# Reading a Nanobody Interface on a DUF6233 Domain Protein

## The surface under the binder

The target is a DUF6233 domain-containing protein from Streptomyces, and the sequence studied may be one domain of it. The binder, a nanobody, covers a mixed surface: a helix carrying arginine and glutamate, strands with exposed isoleucine and methionine, and loops that supply glycine, proline and aspartate. Greasy patches therefore sit close to charged ones, and a binder has to serve both.

Target sequence: MNDSSTSRLDMLHFARRIAVQQVEQIDRWIAAEERRETGQAREAASRPPDPDWLIEMGLGGRDPVYVHIGGCHMAGKRSRGVDRDQALRAVTEGIDACPHCRPDTELRVLD

Starting binder sequence: QVQLVESGGRLVQTGGSLRLSCAASGDIFSTKIMGWFRQAPGKEREFVAAIMWSIGFDYYADSVAGRFTISRDNAKNTVALQMNSLKPEDTAIYYCAASRSHTSDGGYDYWGQGTQVTVSS

Here is the predicted structure of the unmutated complex.
Amino acid sequence: MNDSSTSRLDMLHFARRIAVQQVEQIDRWIAAEERRETGQAREAASRPPDPDWLIEMGLGGRDPVYVHIGGCHMAGKRSRGVDRDQALRAVTEGIDACPHCRPDTELRVLD
Amino acid sequence: QVQLVESGGRLVQTGGSLRLSCAASGDIFSTKIMGWFRQAPGKEREFVAAIMWSIGFDYYADSVAGRFTISRDNAKNTVALQMNSLKPEDTAIYYCAASRSHTSDGGYDYWGQGTQVTVSS
Repeated sequence: MNDSSTSRLDMLHFARRIAVQQVEQIDRWIAAEERRETGQAREAASRPPDPDWLIEMGLGGRDPVYVHIGGCHMAGKRSRGVDRDQALRAVTEGIDACPHCRPDTELRVLD
Repeated sequence: QVQLVESGGRLVQTGGSLRLSCAASGDIFSTKIMGWFRQAPGKEREFVAAIMWSIGFDYYADSVAGRFTISRDNAKNTVALQMNSLKPEDTAIYYCAASRSHTSDGGYDYWGQGTQVTVSS
């Protein structure tokens, strides 16, 4: 052990203390998010619903990249809501279906 | 062969509005996307707006979103670009373009001759 050193055991205890603090902070964020979601669910019941389908645009906004189910967390920030007929036409005309949310399955576009 | 003819470019003041029109003729049923590009002097040509012909889905470059609106008239085979809240940075030659595919990775297939838009301070 060094004269002024932090031992390996001391470092492990410090790391554990930091991890516990992080877990506690995350627990606080989870609790806050749960309260927010409850309030948002009540508020959302009085709002127009989110779009059922999305078309994601690529970088620069020039090309469609994917069709998504509305609410897909993989949808990029350049996504815009479309109706079912638009989503169906997009997939059948060759715009890729998101491999994560699989709108092609939900639209009943067969393989 | 598709031929595209733009019209409506002119001088306008900052904050003004202008409507560009693009008439398409020829084998127009083969086109999937029609759109607008612009090129300012000394700069590369840049995407402005497009509409997917059969889907009716319109989309825009970030620099013009909320200010410009593209629309189509299938009966007249025309596409229009309504430009509002114009800025000096919008000064450019505006080109109508059309593509036979839903991707533009090889560029658009057909181009008009361009129409000059000048926005004065």

All structures and all binding outcomes here are computed by prediction models; none has been measured at the bench.

In the starting model, CDR2 does much of the work. Binder Met52 rests against target Pro64 and Ile95. Binder Ile55 lies on the helix at Gln86, Arg89 and Ala90, while Phe57 covers Ile55, Met57, Arg80 and Val82 of the target. Binder Asp58 pairs with target Arg80, and Tyr59 covers target Met57 and Arg62. From CDR3, His102 meets target Glu93 and Ile95, and Ser104 hydrogen-bonds to target Asp63. The framework adds Phe47, against target Gly61 and Arg62, and Asp62, which forms a salt bridge with target Arg78. This design is the first incumbent, the best design so far, against which each change is compared.

## Asp63, Arg62 and Glu93

In trial 1 a change is made to the binder: Ser104Glu, in CDR3. The predicted outcome for binding is no clear change, and the incumbent stays. Ser104 hydrogen-bonds to target Asp63 through both its backbone and its side chain; Glu104 only grazes that residue. Binder Phe47 also loses its contact with target Gly61. Two acidic side chains should not attract each other, so the lost bonds make sense, but the contacts do not explain why the prediction holds level.

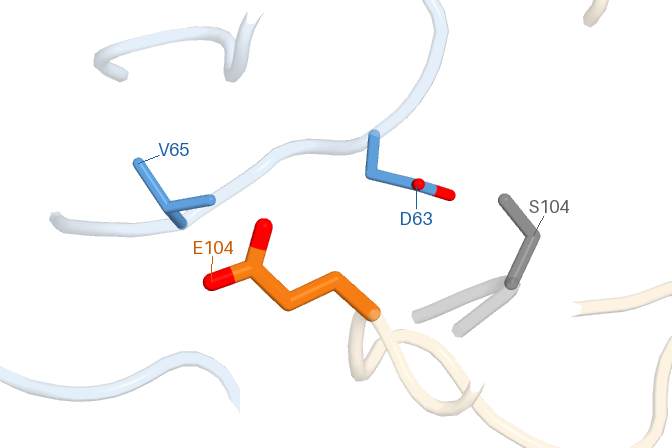
Close-up of Ser104Glu, the old binder laid onto the new pose, with the old side chain in gray, the new one in orange and target residues Asp63 and Val65 in blue. The close-ups each come from a single predicted structure, whose polar contacts are dashed; the discussion ignores those that don't recur across predictions.

When introduced into the incumbent in trial 2, Tyr59Arg is predicted to impair binding to the target. The incumbent stays. Tyr59, in CDR2, lies against target Met57 and Arg62, and the model does not place Arg59 with any confidence. A likely reason is that arginine gives up the aromatic ring and brings a positive charge towards another one, target Arg62.

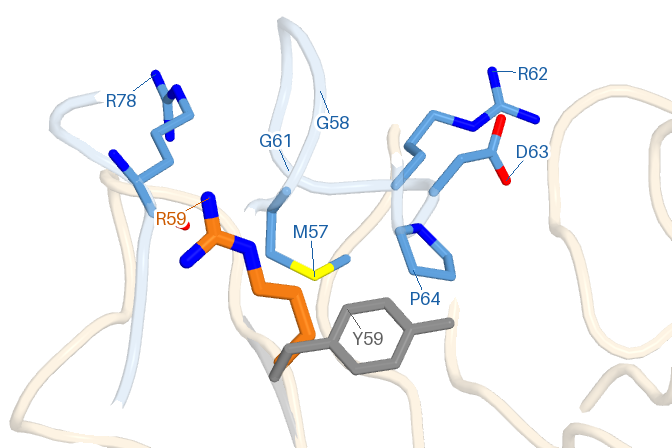
Close-up of Tyr59Arg, the variant laid onto the earlier design's pose, near target residues Met57, Arg62 and Pro64.

Here is the predicted call for Ser54Ile in trial 3: binding is roughly flat, so the incumbent stays. Residue 54 is in CDR2, and its backbone bond to target Arg89 survives the change. The serine side chain's hydrogen bond to target Glu93 gives way to simple contact from isoleucine. Elsewhere, binder Lys32 gains a salt bridge with Glu93, while His102 loses its hydrogen bond there, Met52 leaves Ile95 and Phe47 leaves Gly61. These gains and losses may roughly cancel.

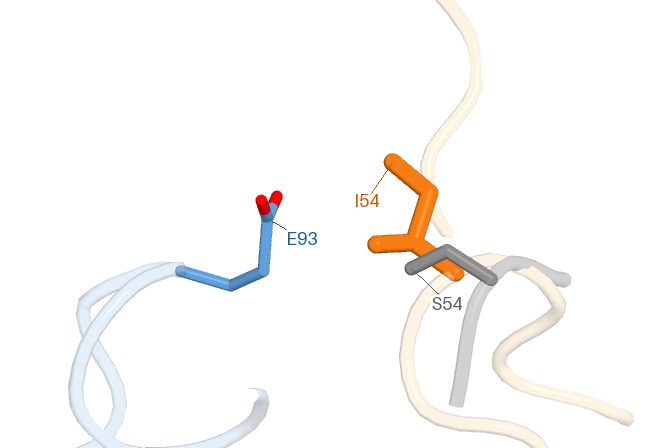
Close-up of Ser54Ile beside target residue Glu93.

## CDR2 against Pro64 and Arg62

In trial 4, the sequence containing Met52Leu is predicted to bind the target more tightly, and it becomes the new incumbent. Met52 touches target Pro64 and Ile95; Leu52 keeps only the Pro64 contact. Binder Tyr59 gains target Gly61, whereas Phe47 loses it, and Asp58 loses its salt bridge with target Arg80. Leucine preserves the greasy character that suits proline, but the contact changes do not account for the gain.

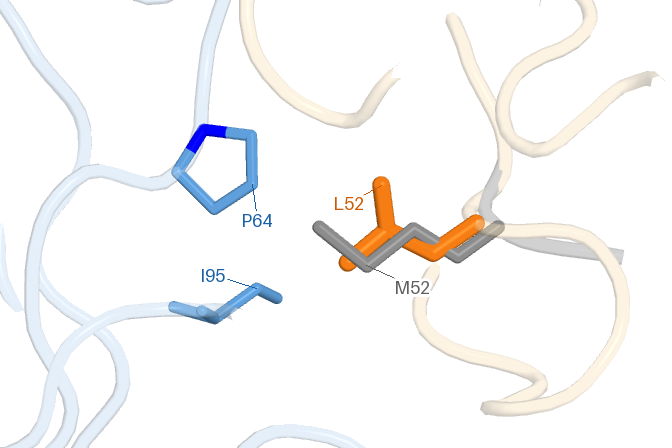
Close-up of Met52Leu with target residues Pro64 and Ile95.

One would expect the Tyr59Asn variant of trial 5, compared with the incumbent, to bind the target more weakly. The incumbent stays. Tyr59 now covers target Met57, Gly61 and Arg62, and its side chain hydrogen-bonds to the backbone of Arg62. Asn59 has no confidently modelled contact. Asparagine is polar but small and lacks a ring, so it probably cannot replace the surface that tyrosine covers.

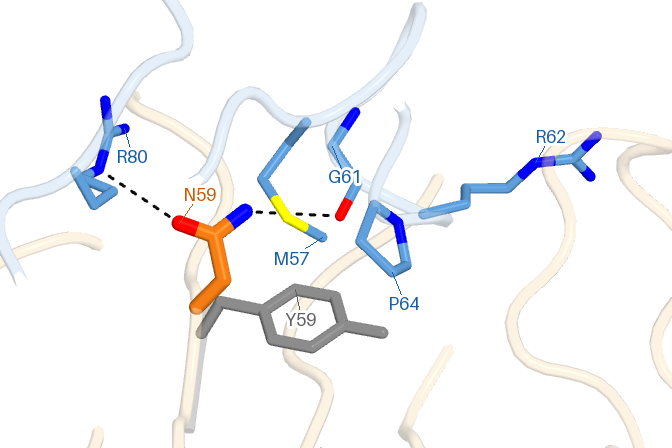
Close-up of Tyr59Asn near target residues Met57, Gly61 and Arg62.

In trial 6 a change is made to the binder: Leu52Ile. The predicted outcome for binding is a decline, and the incumbent stays. Leu52 rests against target Pro64, while the position of Ile52 is left uncertain by the model. The two side chains have the same atoms and similar greasiness, so the difference in their branching is the likelier cause.

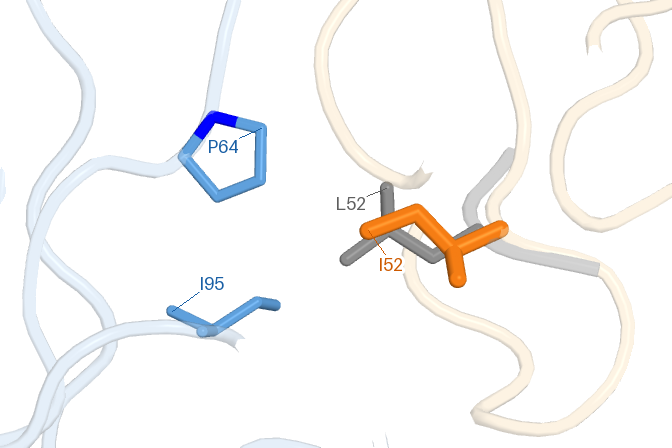
Close-up of Leu52Ile with target residues Pro64 and Ile95.

## CDR3 from Ile95 to Asp63

When introduced into the incumbent in trial 7, His102Phe is predicted to improve binding to the target, and it is carried forward. His102 contacts target Pro64, Glu93 and Ile95 and also hydrogen-bonds to Glu93. Phe102 keeps all three contacts but gives up the bond. Binder Lys32, in CDR1, now forms a salt bridge with Glu93. Phenylalanine is the greasier ring, which plausibly suits Pro64 and Ile95, while lysine takes over the polar partnership with the glutamate.

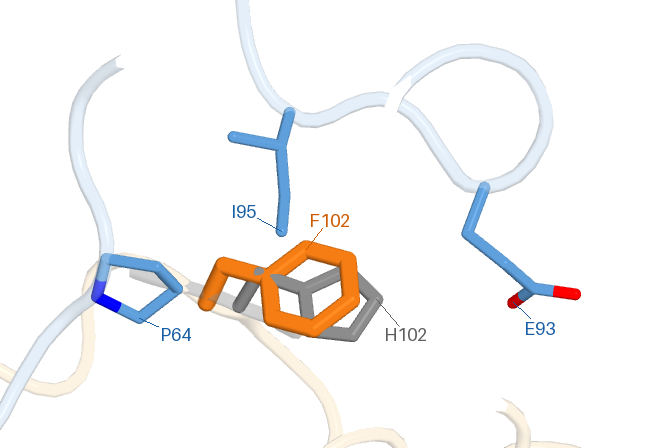
Close-up of His102Phe with target residues Pro64, Glu93 and Ile95.

Here is the predicted call for Gly106Ser in trial 8: binding is down, and the incumbent stays. Residue 106 of CDR3 only grazes target Arg62, before and after. The differences lie elsewhere: binder Ser104 loses both hydrogen bonds to target Asp63, and Phe47 loses Arg62, though Tyr108 gains it. Glycine has no side chain, so adding even a small one may disturb the loop that presents Ser104.

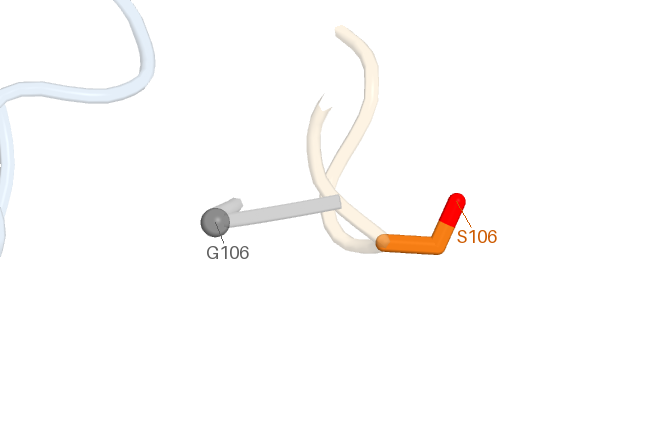
Close-up of Gly106Ser, the old binder laid onto the new pose, with no target residue near enough to be drawn.

In trial 9, the sequence containing Phe102His and Asp105Glu together is predicted to bind the target more loosely. The incumbent stays. His102 regains a hydrogen bond to target Glu93 but loses Pro64, and binder Lys32 loses its salt bridge with Glu93. At 105, the backbone bond from aspartate to target Asp63 disappears, and glutamate hardly reaches that residue. Trial 7 tests the swap at 102 alone, in the opposite direction, and also favors phenylalanine. The share due to Glu105 remains open.

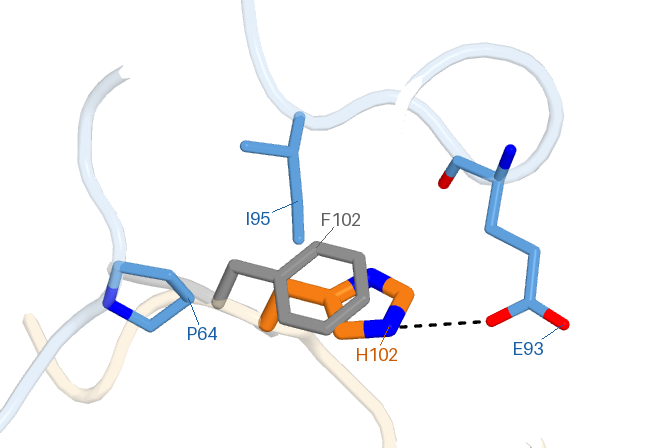
Close-up of Phe102His with target residues Pro64, Glu93 and Ile95.

## CDR1 at Glu93, CDR2 at Pro64

One would expect the Lys32Gln variant of trial 10, compared with the incumbent, to bind the target far more weakly. The incumbent stays. Lys32 forms a salt bridge with target Glu93; Gln32 is not confidently placed. Glutamine is polar but uncharged, so the loss of charge pairing is the natural inference.

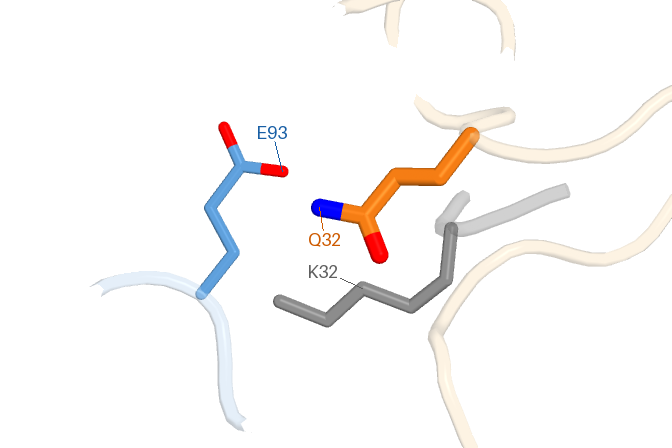
Close-up of Lys32Gln beside target residue Glu93.

In trial 11 a change is made to the binder: Leu52Val. The predicted outcome for binding is a decline, and the incumbent stays. Where Leu52 rests on target Pro64, Val52 only brushes it. Binder Phe57 gains target Met57 and Phe102 gains Gly94, but binder Gly56 loses its backbone bond to target Gln86. Valine is shorter than leucine and probably fills the space by Pro64 less well.

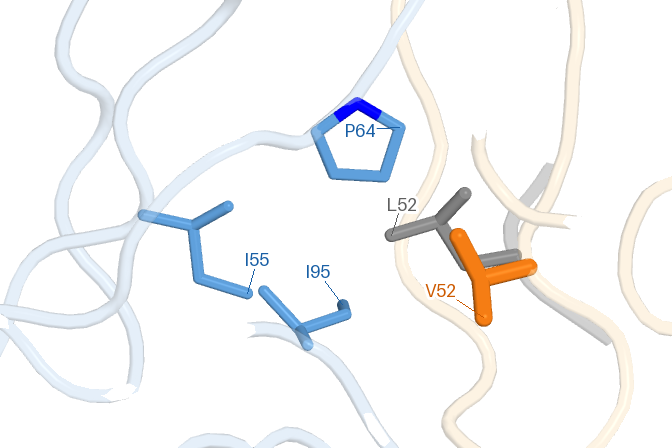
Close-up of Leu52Val with target residues Ile55, Pro64 and Ile95.

When introduced into the incumbent in trial 12, Leu52Tyr is predicted to impair binding to the target severely. The incumbent stays. The contact between Leu52 and target Pro64 is replaced by a tyrosine the model cannot place reliably. Its bulk and its polar hydroxyl are both plausible problems here.

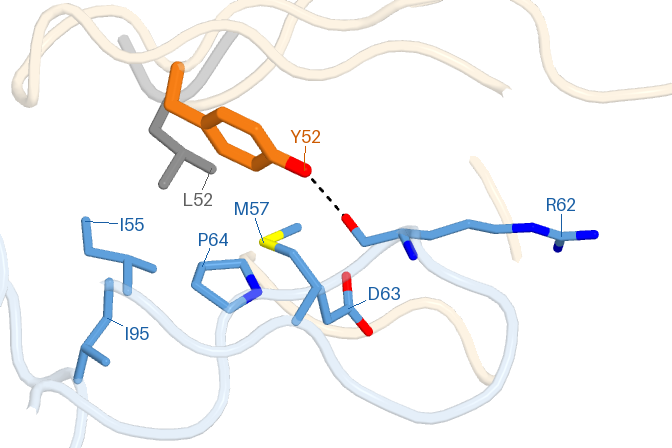
Close-up of Leu52Tyr near target residues Met57, Arg62 and Pro64.

Here is the predicted call for Leu52Phe in trial 13: binding is down, and the incumbent stays. Phe52 touches more of the target than Leu52 does, reaching Met57 and Arg62 as well as Pro64. Binder Tyr59, however, loses both its contact and its hydrogen bond at Arg62, and binder Ile55 loses Arg89. The larger ring may be crowding Tyr59 out. More contact at one residue can cost contact at its neighbors.

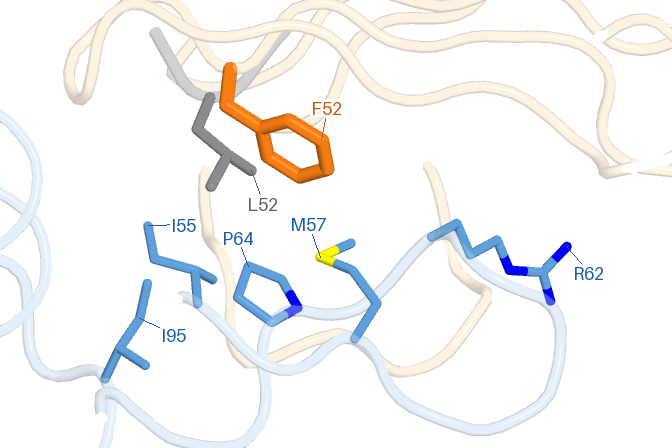
Close-up of Leu52Phe near target residues Met57, Arg62 and Pro64.

## CDR3 at Asp63, CDR2 at Arg62

In trial 14, the sequence containing Ser104Thr and Asp105Glu is predicted to bind the target more tightly, and it becomes the new incumbent. Thr104 keeps both of serine's hydrogen bonds to target Asp63, as its own hydroxyl allows. Glu105 gives up aspartate's backbone bond and only skims Asp63. Binder Phe57 gains target Met57. The changes arrive together, so neither can claim the gain, and the contacts do not settle the matter.

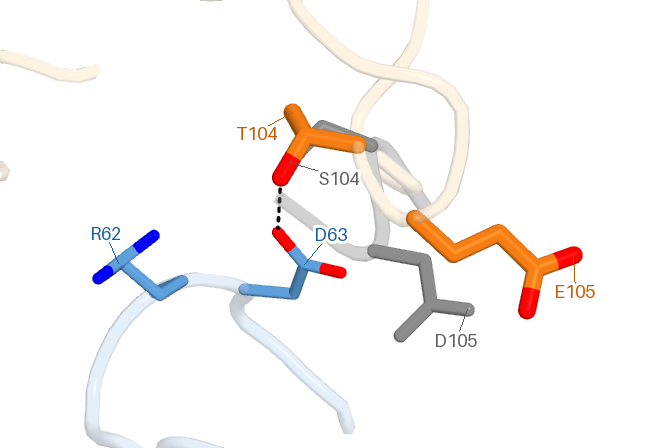
Close-up of Ser104Thr and Asp105Glu with target residues Arg62 and Asp63.

One would expect the Tyr59Trp variant of trial 15, compared with the incumbent, to bind the target much more weakly. The incumbent stays. Trp59 keeps target Met57 and Arg62, adds Pro64, and hydrogen-bonds to the backbone of Gly61 and Arg62. Binder Phe102 gains Gly94, while Gly56 loses its bond to Gln86. Tryptophan's extra size may be poorly tolerated, but the listed contacts do not explain so large a predicted drop.

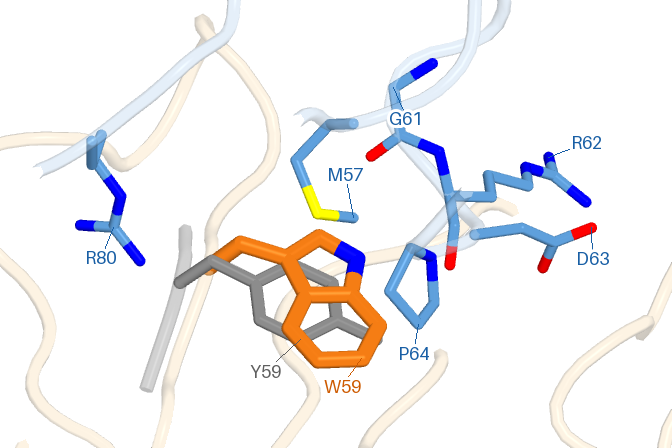
Close-up of Tyr59Trp near target residues Met57, Gly61, Arg62 and Pro64.

## Glu93 and the CDR3 loop

In trial 16 a paired change is made to the binder: Lys32Ile and Thr104Ser. The predicted outcome for binding is a large decline, and the incumbent stays. Lys32 loses its salt bridge with target Glu93, and Thr104 its two bonds to Asp63; neither replacement is confidently placed. Isoleucine cannot pair with a glutamate, which fits the result, but the pair does not separate the two effects.

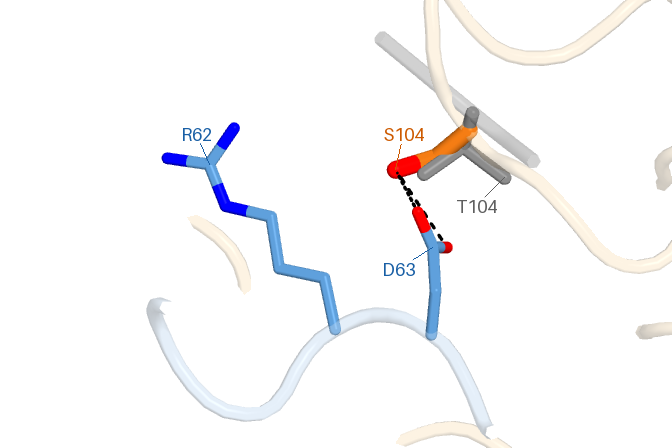
Close-up of Thr104Ser with target residues Arg62 and Asp63.

When introduced into the incumbent in trial 17, Lys32Asn and Ser54Asn together are predicted to impair binding to the target severely. The incumbent stays. Asn32 scarcely meets target Glu93, with no salt bridge. Asn54 keeps the backbone bond to Arg89 but exchanges serine's hydrogen bond to Glu93 for plain contact. Loss of the positive charge at 32 is a reasonable suspect, given trial 10, though the part played by Asn54 is unresolved.

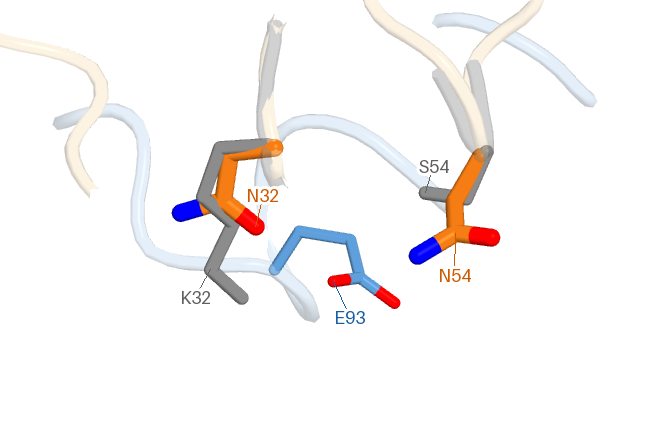
Close-up of Ser54Asn and Lys32Asn beside target residue Glu93.

Here is the predicted call for Phe102Ile in trial 18: binding is sharply down, and the incumbent stays. Phe102 covers target Pro64, Glu93 and Ile95; Ile102 retains only Ile95. Binder Leu52 also loses Pro64 and Tyr59 loses Gly61, although Asp62 regains its salt bridge with Arg78. Isoleucine is greasy but has no ring, and probably covers too little here.

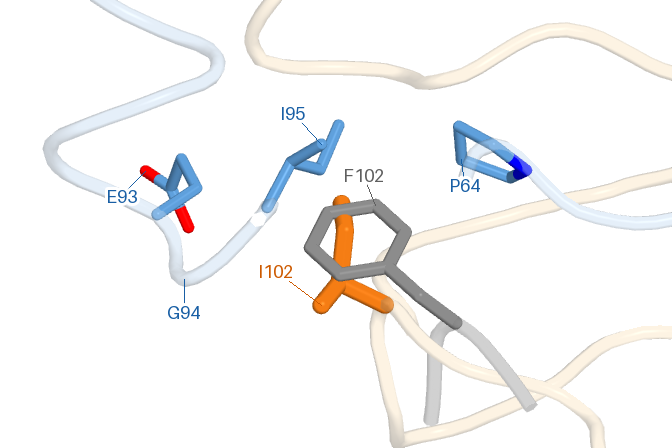
Close-up of Phe102Ile with target residues Pro64, Glu93 and Ile95.

In trial 19, the sequence containing Thr103Ser is predicted to bind the target with about unchanged tightness, and the incumbent stays. Residue 103 of CDR3 hardly meets target Asp63 with either side chain. A small hydroxyl-bearing residue replaces another where little contact is at stake.

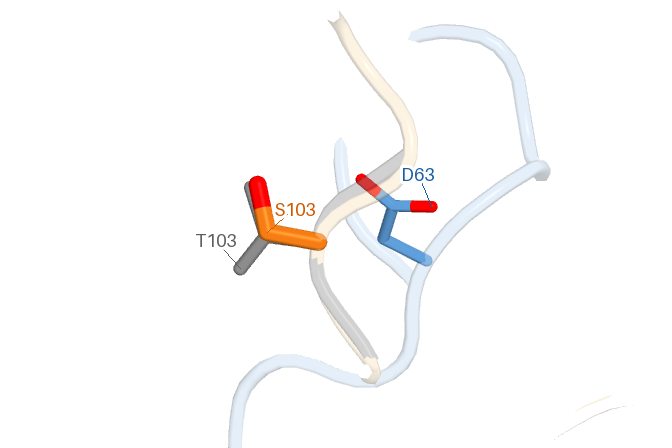
Close-up of Thr103Ser beside target residue Asp63.

## The whole interface

The overall best is the design from trial 14, which carries Met52Leu, His102Phe, Ser104Thr and Asp105Glu. It is predicted to bind far better than the starting design, and its modelled interface is held with moderate confidence.

Final binder sequence: QVQLVESGGRLVQTGGSLRLSCAASGDIFSTKIMGWFRQAPGKEREFVAAILWSIGFDYYADSVAGRFTISRDNAKNTVALQMNSLKPEDTAIYYCAASRSFTTEGGYDYWGQGTQVTVSS

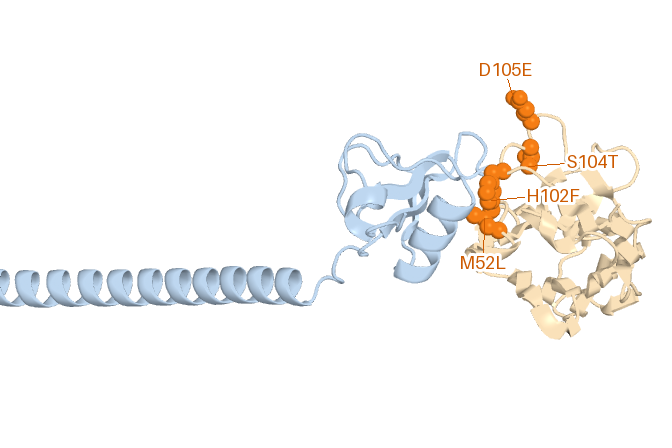
The whole final complex, with the target in pale blue, the binder in pale orange and the side chains that differ from the start as orange spheres.

## What this target wants from a binder

The predictions favor a positive charge at binder position 32, facing target Glu93. Glutamine alone is predicted to cost a great deal there; asparagine and isoleucine also appear in poor variants, but alongside other changes. Position 102 favors phenylalanine, a greasy ring against Pro64 and Ile95, over histidine or isoleucine.

Position 52 favors leucine beside Pro64. Methionine, isoleucine, valine, phenylalanine and tyrosine all fare worse in prediction, so greasiness alone is not enough; size and shape seem to matter too. Position 59 favors tyrosine over Met57 and Arg62: arginine, asparagine and even the larger ring of tryptophan are predicted to weaken binding.

At 104, a small hydroxyl side chain can hydrogen-bond to Asp63. Threonine's advantage over serine is unproven, because it arrives with Glu105, and glutamate at 104 costs little in the starting design. Glu105 itself appears in one weaker and one stronger pair, so its value is unclear. Glycine is the safer choice at 106, while 103 tolerates serine. Position 54 tolerates isoleucine in the starting design, and asparagine there is never tested alone.

Binder residues Ile55, Gly56, Phe57 and Asp58 also contribute modelled contacts, but no trial changes them, so their importance is only presumed. The predictions advise against removing the charge at 32, trading away the rings at 59 and 102, or judging a change by its contact list alone.